The target is a SixA phosphatase family protein from Candidatus Trichorickettsia mobilis.

Target sequence: MKRIILMRHAAATKSSSVSDFNSQLNGMGESQAIAAGNFIANLGIDQVLVSPTKRTTQTLSIILQQVEIPEIESVRALYESSSSKIIEIISGTADNINNLMILGHNPTIYQLVLELAQNSSKEYERMLTTTMSTAQIVVIEFTDLVDWRKISLQLGKGSITHIFNPNLELGEN

Starting minibinder: MRRKEFEAARRVYERVAARKAAEGIEVSPAELMVAAIFQARREGVEIDDEIFALLREMGEAEERNPGALERGWERIAEEDE

Predicted complex (target, then binder):
Amino acid sequence: MKRIILMRHAAATKSSSVSDFNSQLNGMGESQAIAAGNFIANLGIDQVLVSPTKRTTQTLSIILQQVEIPEIESVRALYESSSSKIIEIISGTADNINNLMILGHNPTIYQLVLELAQNSSKEYERMLTTTMSTAQIVVIEFTDLVDWRKISLQLGKGSITHIFNPNLELGEN
Amino acid sequence: MRRKEFEAARRVYERVAARKAAEGIEVSPAELMVAAIFQARREGVEIDDEIFALLREMGEAEERNPGALERGWERIAEEDE
């Protein structure tokens, strides 16, 4: 019924002359974001929650060249806060949102995948062994979730239906 | 005494790191620590919220300052005495 699409920002350049908040995508990151947009185009994303940093907003800007997303919200907690705070924010999502995308940073976005998903699946095992690369996308489906206010009761019950990794050709399927 | 929980997390951390190195996959210490925590929990290690937070910080500290994680493991081992 409800889906959460979790994405780590695309590859960025580290520079001692630029704050972390303002670090920018590099050429690889731009290519990764284009590939991610192609994957996302058919998912029907209703809303995206995006971290306010340069690299996350640049990632989203490239995706938006290929995909329309009706609701976009900048959420500072995606940069600064624990996964439990982000789950609280998810619980406030409007009921007409079925496909919620979250574009953030490791380790927190990776931790969210592991907190939401069933820990007995081969997809979960894959996430434990590979972690979550830049611009990687994990789609988690919640069959019994109708009301976002109940997301905390769904921890560990999500089904990973897709793992897309633009850095590996395996993510194509 | 939390030494058993930290030693279990360390064992899993090193195992996951070795696997990724063998596969040529680059990962940060912060990501490795999250993987280690969740794998240790699957193996039956009781990692409560306090231990979780400490382990998360140790992984993030290593990312900022290489060597911090080893010093963290050693400090925990010494505190048990």

All structures and binding effects here are computed rather than measured, and may be mistaken.

The first candidate carries p.Arg19Val/p.Lys20His in helix 1. In the starting design, the initial reference, Arg19 rests on the target's Thr129, while Lys20 hydrogen-bonds to that residue's backbone and leans on Thr130. The prediction is a probably neutral change. Val19 only grazes Thr129, but His20 keeps the backbone bond and packs against Thr129 and Thr131, which may be enough to compensate. The reference stands.

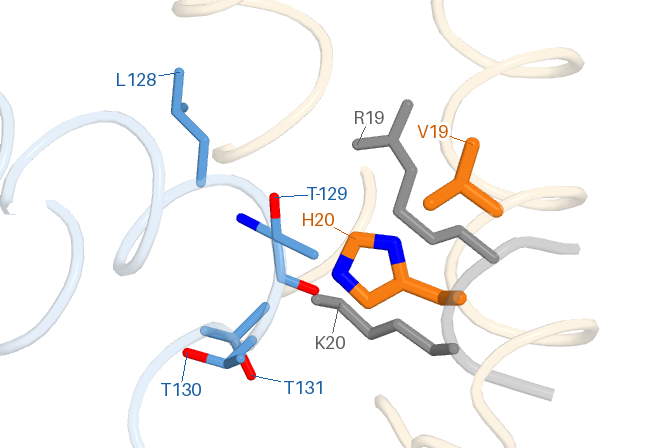
The p.Arg19Val/p.Lys20His mutations, with old side chains in gray, new ones in orange and target residues Leu128 to Thr131 in blue. Here and below, any dashes link polar atoms that lie close in one sampled model; some don't hold up in repeat predictions, and the text doesn't count them.

The mutations p.Val12Ala/p.Ile25Val shorten side chains in helix 1 and the following loop, neither in steady contact with the target. Under this pair, predicted affinity holds steady. The replacements also stay clear of the target, so presumably little is at stake, and neither is kept.

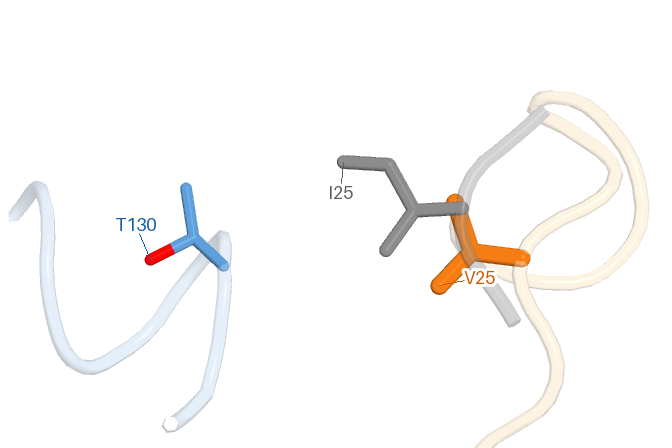
The p.Ile25Val mutation beside the target's Thr130.

In p.Arg19Thr/p.Phe38Tyr/p.Arg56Lys, Arg19 is joined by Phe38 of helix 2, which lies on the target's Gln111, Leu114 and Glu115, and Arg56 of helix 3, which hydrogen-bonds to Gln111. This variant's modelled grip is far looser than before. Lys56 preserves the bond and Tyr38 adds one to Glu115, but Tyr38 leaves Gln111 and Thr19 loses Thr129. The new bond may not repay the lost packing.

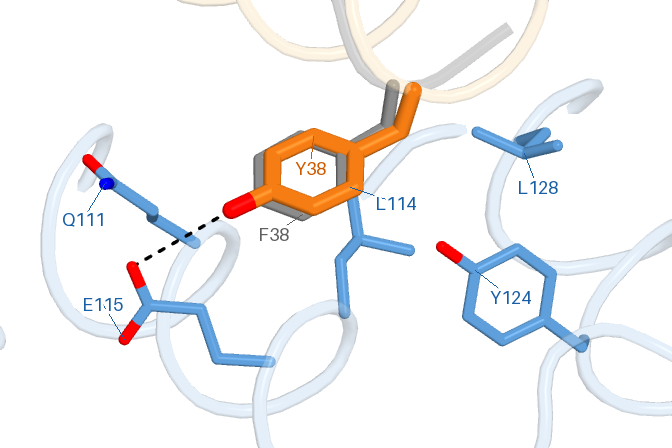
The p.Phe38Tyr mutation among the target's Gln111, Leu114 and Glu115.

The pair p.Lys4Arg/p.Arg56Val changes a helix 1 residue with no steady contact and the arginine bonded to the target's Gln111. Bearing these substitutions, the binder is predicted to bind less strongly. Arg4 stays out of contact, and Val56, whose side chain cannot hydrogen-bond, merely brushes Pro107. The binder's Arg19 and Lys20 also lose their packing, suggesting a wider shift.

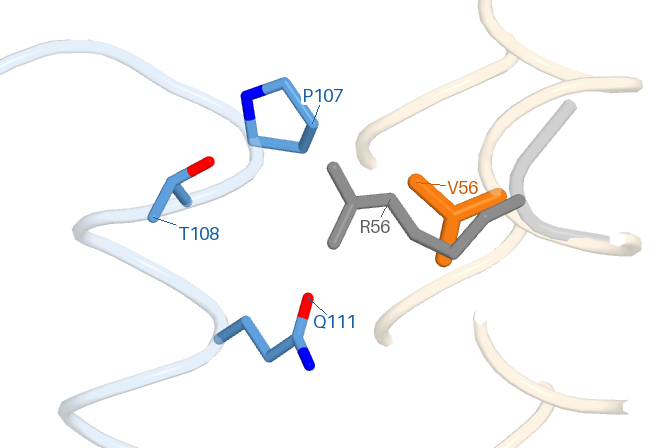
The p.Arg56Val mutation near the target's Pro107, Thr108 and Gln111.

The candidate p.Ile25Leu/p.Phe38Tyr/p.Arg42Leu alters the loop isoleucine, Phe38 and Arg42 of helix 2. This arginine bonds to the backbone of the target's Asn119 and packs on Asn119, Tyr124 and Leu128. The modelled complex is likely much looser than with the reference. Tyr38 retains the ring's contacts and bonds to Glu115, and Arg56 gains a bond to Thr108. However, Leu42 hardly reaches Leu128, Leu25 makes no steady contact, and the packing of Arg19 and Lys20 goes. No single mutation can be blamed.

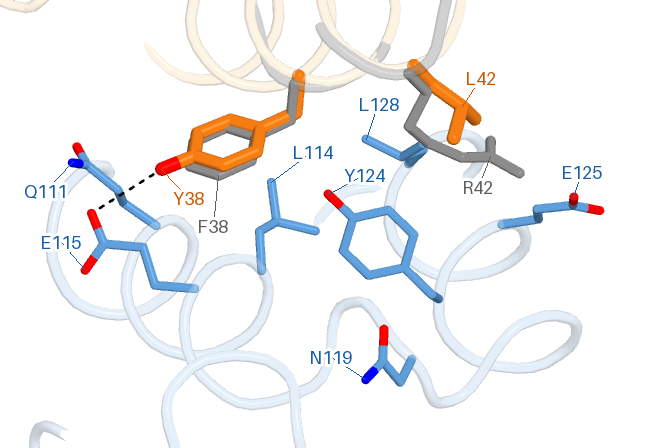
The p.Phe38Tyr/p.Arg42Leu mutations facing the target's Leu114, Glu115, Asn119, Tyr124 and Leu128.

The set p.Glu31Gln/p.Phe38Leu/p.Glu60Gln includes Glu31 of helix 2, which forms a salt bridge with the target's Arg8 and both bonds to and packs on Asn106. Phe38 covers the patch around Leu114, and Glu60 of helix 3 skims Pro107. This variant is a far weaker predicted binder than the reference, with no reliable placement on the target. Glutamine has glutamate's shape without its charge, so the lost salt bridge is a plausible cause.

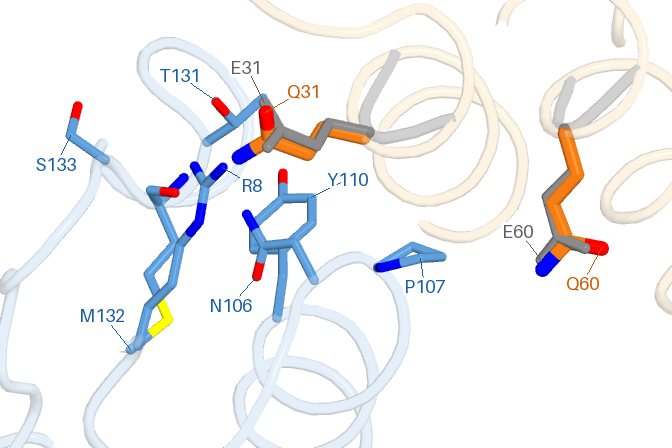
The p.Glu31Gln/p.Glu60Gln mutations overlaid on the reference pose, near the target's Arg8, Asn106 and Pro107.

With p.Val27Leu/p.Arg42Leu/p.Glu60Ile, the loop's Val27, which packs on the target's Thr131, changes along with Arg42 at Asn119 and Glu60 near Pro107. The prediction is probably a much worse binder. No dependable pose emerges, so there are no contacts to explain it, though a longer side chain at 27 could crowd Thr131.

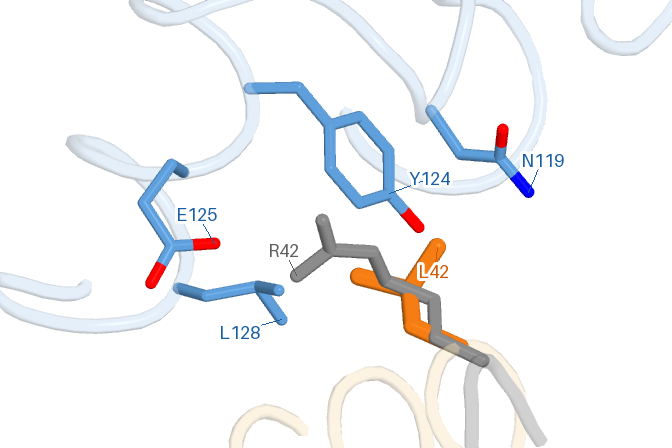
The p.Arg42Leu mutation overlaid on the reference pose, by the target's Asn119, Tyr124 and Leu128.

The pair p.Ile25Val/p.Arg56Val trims the non-contacting loop isoleucine and replaces the arginine bonded to the target's Gln111. Under these mutations, computed affinity falls steeply. Val25 stays clear and Val56 only skims Pro107 and Gln111. Although Glu60 settles on Pro107, Phe38 leaves Gln111, and Arg19 and Lys20 lose their packing. Since p.Ile25Val was part of a neutral pair, the likelier cause is removing Arg56 with no polar contact to replace it.

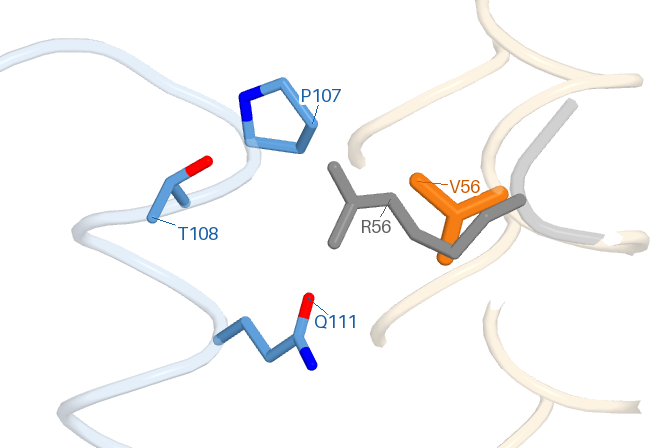
The p.Arg56Val mutation alongside the target's Pro107, Thr108 and Gln111.

In p.Val16Gly/p.Phe38Leu/p.Gln39Phe, Val16 of helix 1 has no steady contact, while Phe38 and Gln39 of helix 2 rest on the target's Leu114 patch and Leu128, respectively. The variant's predicted grip is much looser than before, and its position is unresolved. Glycine may destabilize the helix, or the new ring at 39 may not fit.

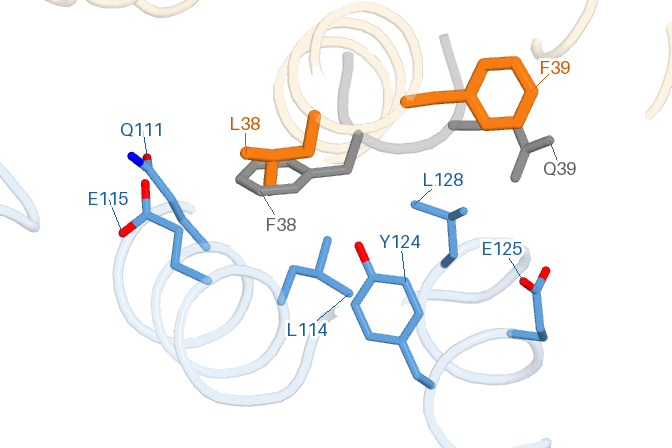
The p.Phe38Leu/p.Gln39Phe mutations near the target's Leu114, Glu115, Tyr124 and Leu128.

The mutations p.Val27Leu/p.Glu31Thr affect the contact with the target's Thr131 and the salt bridge to its Arg8. Bearing both, the binder is expected to bind far less strongly, and no trustworthy pose is found. Threonine is short and uncharged, so it probably cannot serve Arg8, though Leu27 may share the blame.

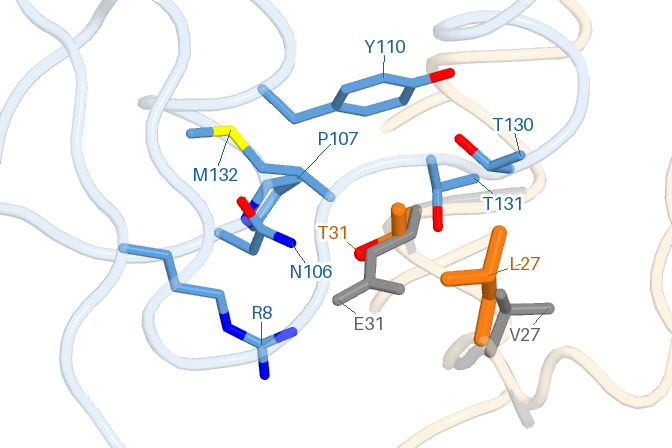
The p.Val27Leu/p.Glu31Thr mutations overlaid on the reference pose, near the target's Arg8, Asn106 and Thr131.

The candidate p.Lys20Glu/p.Ala30Tyr changes the lysine bonded to the backbone of the target's Thr129 and a helix 2 alanine that sits against Pro107. The predicted complex is likely far looser than with the reference, and has no well-defined arrangement. Glutamate cannot donate a hydrogen bond to a backbone carbonyl as lysine and histidine can, and tyrosine may be too large for the alanine's space.

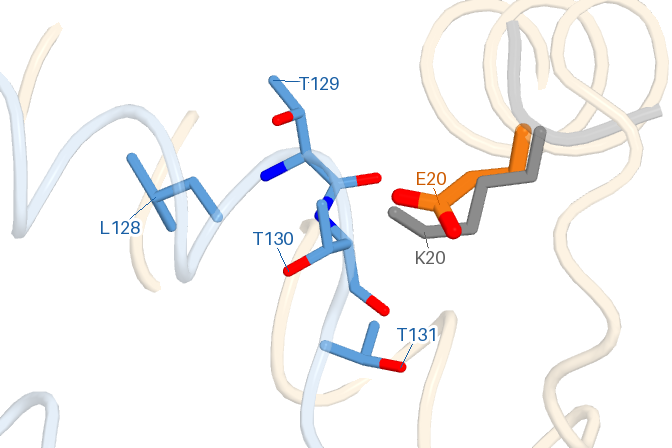
The p.Lys20Glu mutation overlaid on the reference pose, beside target residues Leu128 to Thr131.

The pair p.Val27Ala/p.Arg42Leu shrinks the valine on the target's Thr131 and replaces the arginine spanning Asn119, Tyr124 and Leu128. This variant is a stronger predicted binder and becomes the reference. Ala27 just brushes Thr131, and Leu42 packs on Asn119. Arg19 and Lys20 lose their packing, but Lys20 gains a bond to the backbone of Leu128, and Ile25 now rests on Thr130. The smaller residue at 27 may let the loop settle closer. Leu42 also appeared in unfavorable candidates, so its value seems to depend on its company.

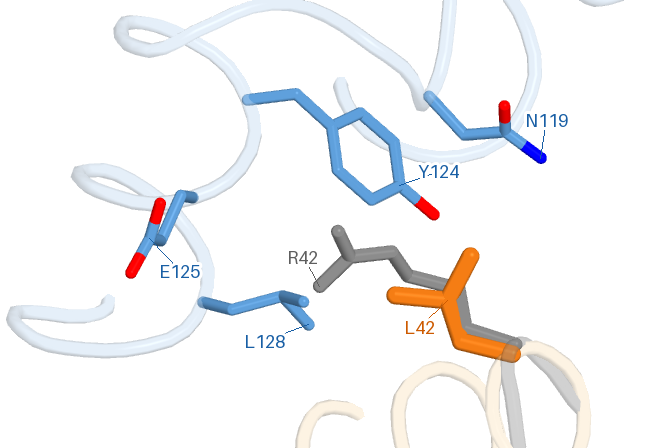
The p.Arg42Leu mutation facing the target's Asn119, Tyr124 and Leu128.

On this background, p.Phe38Ala/p.Phe52Lys/p.Arg56Val replaces residues that all meet the target's Gln111: Phe38, which also covers Leu114 and Glu115, Phe52 of helix 3 by packing, and Arg56 by a hydrogen bond. The prediction is probably a better binder, and all three mutations enter the reference. Ala38 packs on Leu114, Lys52 forms a salt bridge with Glu115, and Val56 sits on Pro107. Ala35 leaves Tyr110, but Glu31 gains packing there and a bond to Thr131, while Lys20 adds the backbone of Thr130. Removing bulk may let the helices reseat and give Lys52 access to Glu115. That could explain why Val56 is now accommodated, although no mutation is tested alone.

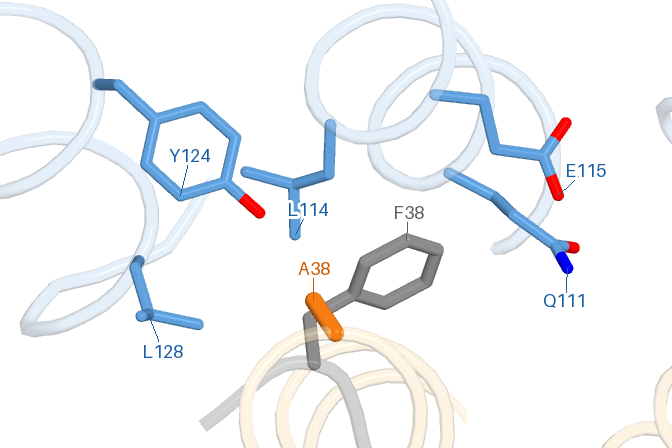
The p.Phe38Ala mutation opposite the target's Gln111, Leu114 and Glu115.

The mutations p.Ile25Lys/p.Ala38Met alter the isoleucine now on the target's Thr130 and the alanine on Leu114. Under this pair, predicted affinity drops sharply. Met38 reaches both Leu114 and Glu115, but Lys25 has no steady contact, Lys20 loses its bonds to Leu128 and Thr130, and Glu31 trades packing on Tyr110 for Thr131. Lost nonpolar support at 25, renewed bulk at 38, or both may undo the closer fit. The reference is unchanged.

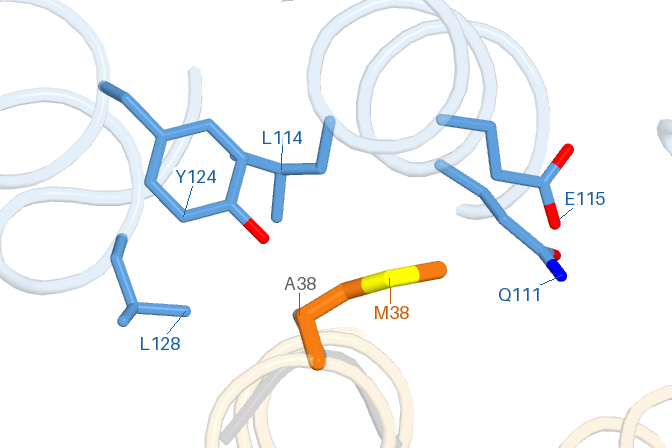
The p.Ala38Met mutation among the target's Gln111, Leu114 and Glu115.

In p.Lys20Gln/p.Glu31His, Lys20 gives up its bonds along the target's backbone from Leu128 to Thr130, and Glu31 its place among Arg8, Asn106, Tyr110 and Thr131. The variant's computed grip is far looser than before, without a credible pose. Both charges are removed, and histidine is an unlikely substitute for a carboxylate beside arginine.

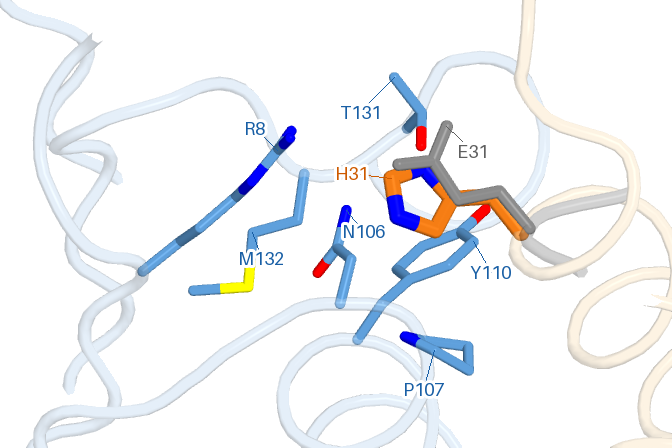
The p.Glu31His mutation overlaid on the reference pose, near the target's Arg8, Asn106, Tyr110 and Thr131.

The pair p.Gln39Leu/p.Glu60Leu replaces a glutamine that grazes the target's Leu128 and a glutamate that now packs on Pro107. Bearing these leucines, the binder is predicted to bind less strongly, so they are dropped. Each repeats the contact of the residue it replaces, which leaves the decline unexplained.

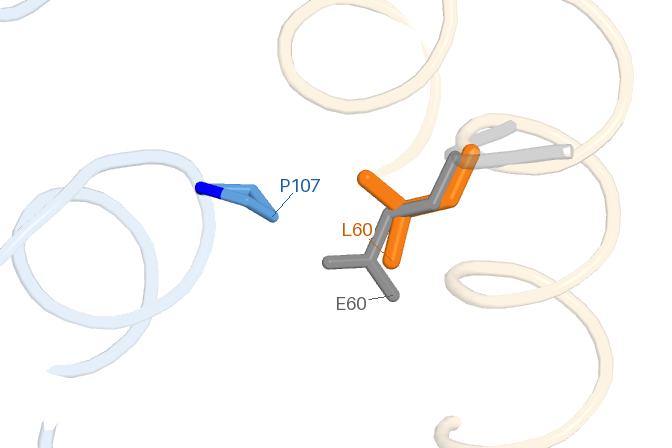
The p.Glu60Leu mutation beside the target's Pro107.

The candidate p.Glu31Gln/p.Val56Trp/p.Glu60Val changes the partner of the target's Arg8 and the helix 3 residues lying on Pro107. The modelled complex is likely much looser than with the reference, and cannot be placed with confidence. The charge at 31 is again missing, and tryptophan may overfill the space beside Pro107.

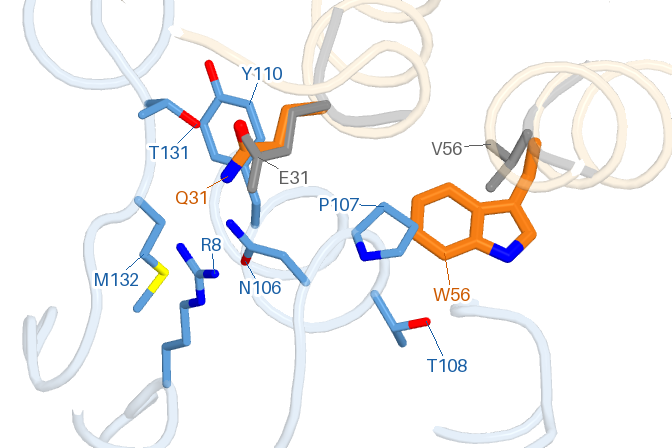
The p.Glu31Gln/p.Val56Trp mutations overlaid on the reference pose, near the target's Arg8, Asn106 and Pro107.

The best design overall carries p.Val27Ala/p.Phe38Ala/p.Arg42Leu/p.Phe52Lys/p.Arg56Val. It has a confidently modelled interface and is predicted to bind far better than the start.

Final sequence: MRRKEFEAARRVYERVAARKAAEGIEASPAELMVAAIAQARLEGVEIDDEIKALLVEMGEAEERNPGALERGWERIAEEDE

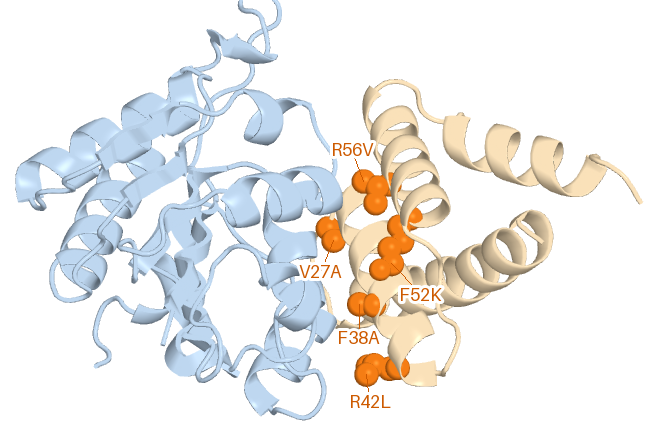
The final complex, with the target in pale blue, the binder in pale orange and side chains that differ from the start as orange spheres.

Against this target, the predictions favor well-placed polar anchors surrounded by compact side chains. The best supported is the binder's Glu31, whose negative charge faces the target's Arg8 as it bonds to Asn106 and Thr131. Every candidate that replaces it loses a reliable pose, though always alongside other mutations. Position 20 appears to need a hydrogen-bond donor, preferably lysine, for the target's backbone from Leu128 to Thr130. Lys52 supplies a positive charge for Glu115, and the unmutated Arg41 bonds to Tyr124 and the backbone of Leu114.

Around these anchors, the favored packing puts the binder's Ile25 on Thr130, Ala30, Val56 and Glu60 on Pro107, Val34 on Tyr110 and Gln111, Ala38 on Leu114, and Leu42 on Asn119, with a small alanine at 27. The results argue against removing the charge at 31, placing an acid at 20, enlarging 27, 30 or 38, and putting tryptophan at 56. Leu42 and Val56 are best kept with the mutations that accompanied them, since each is predicted to fare poorly in other combinations.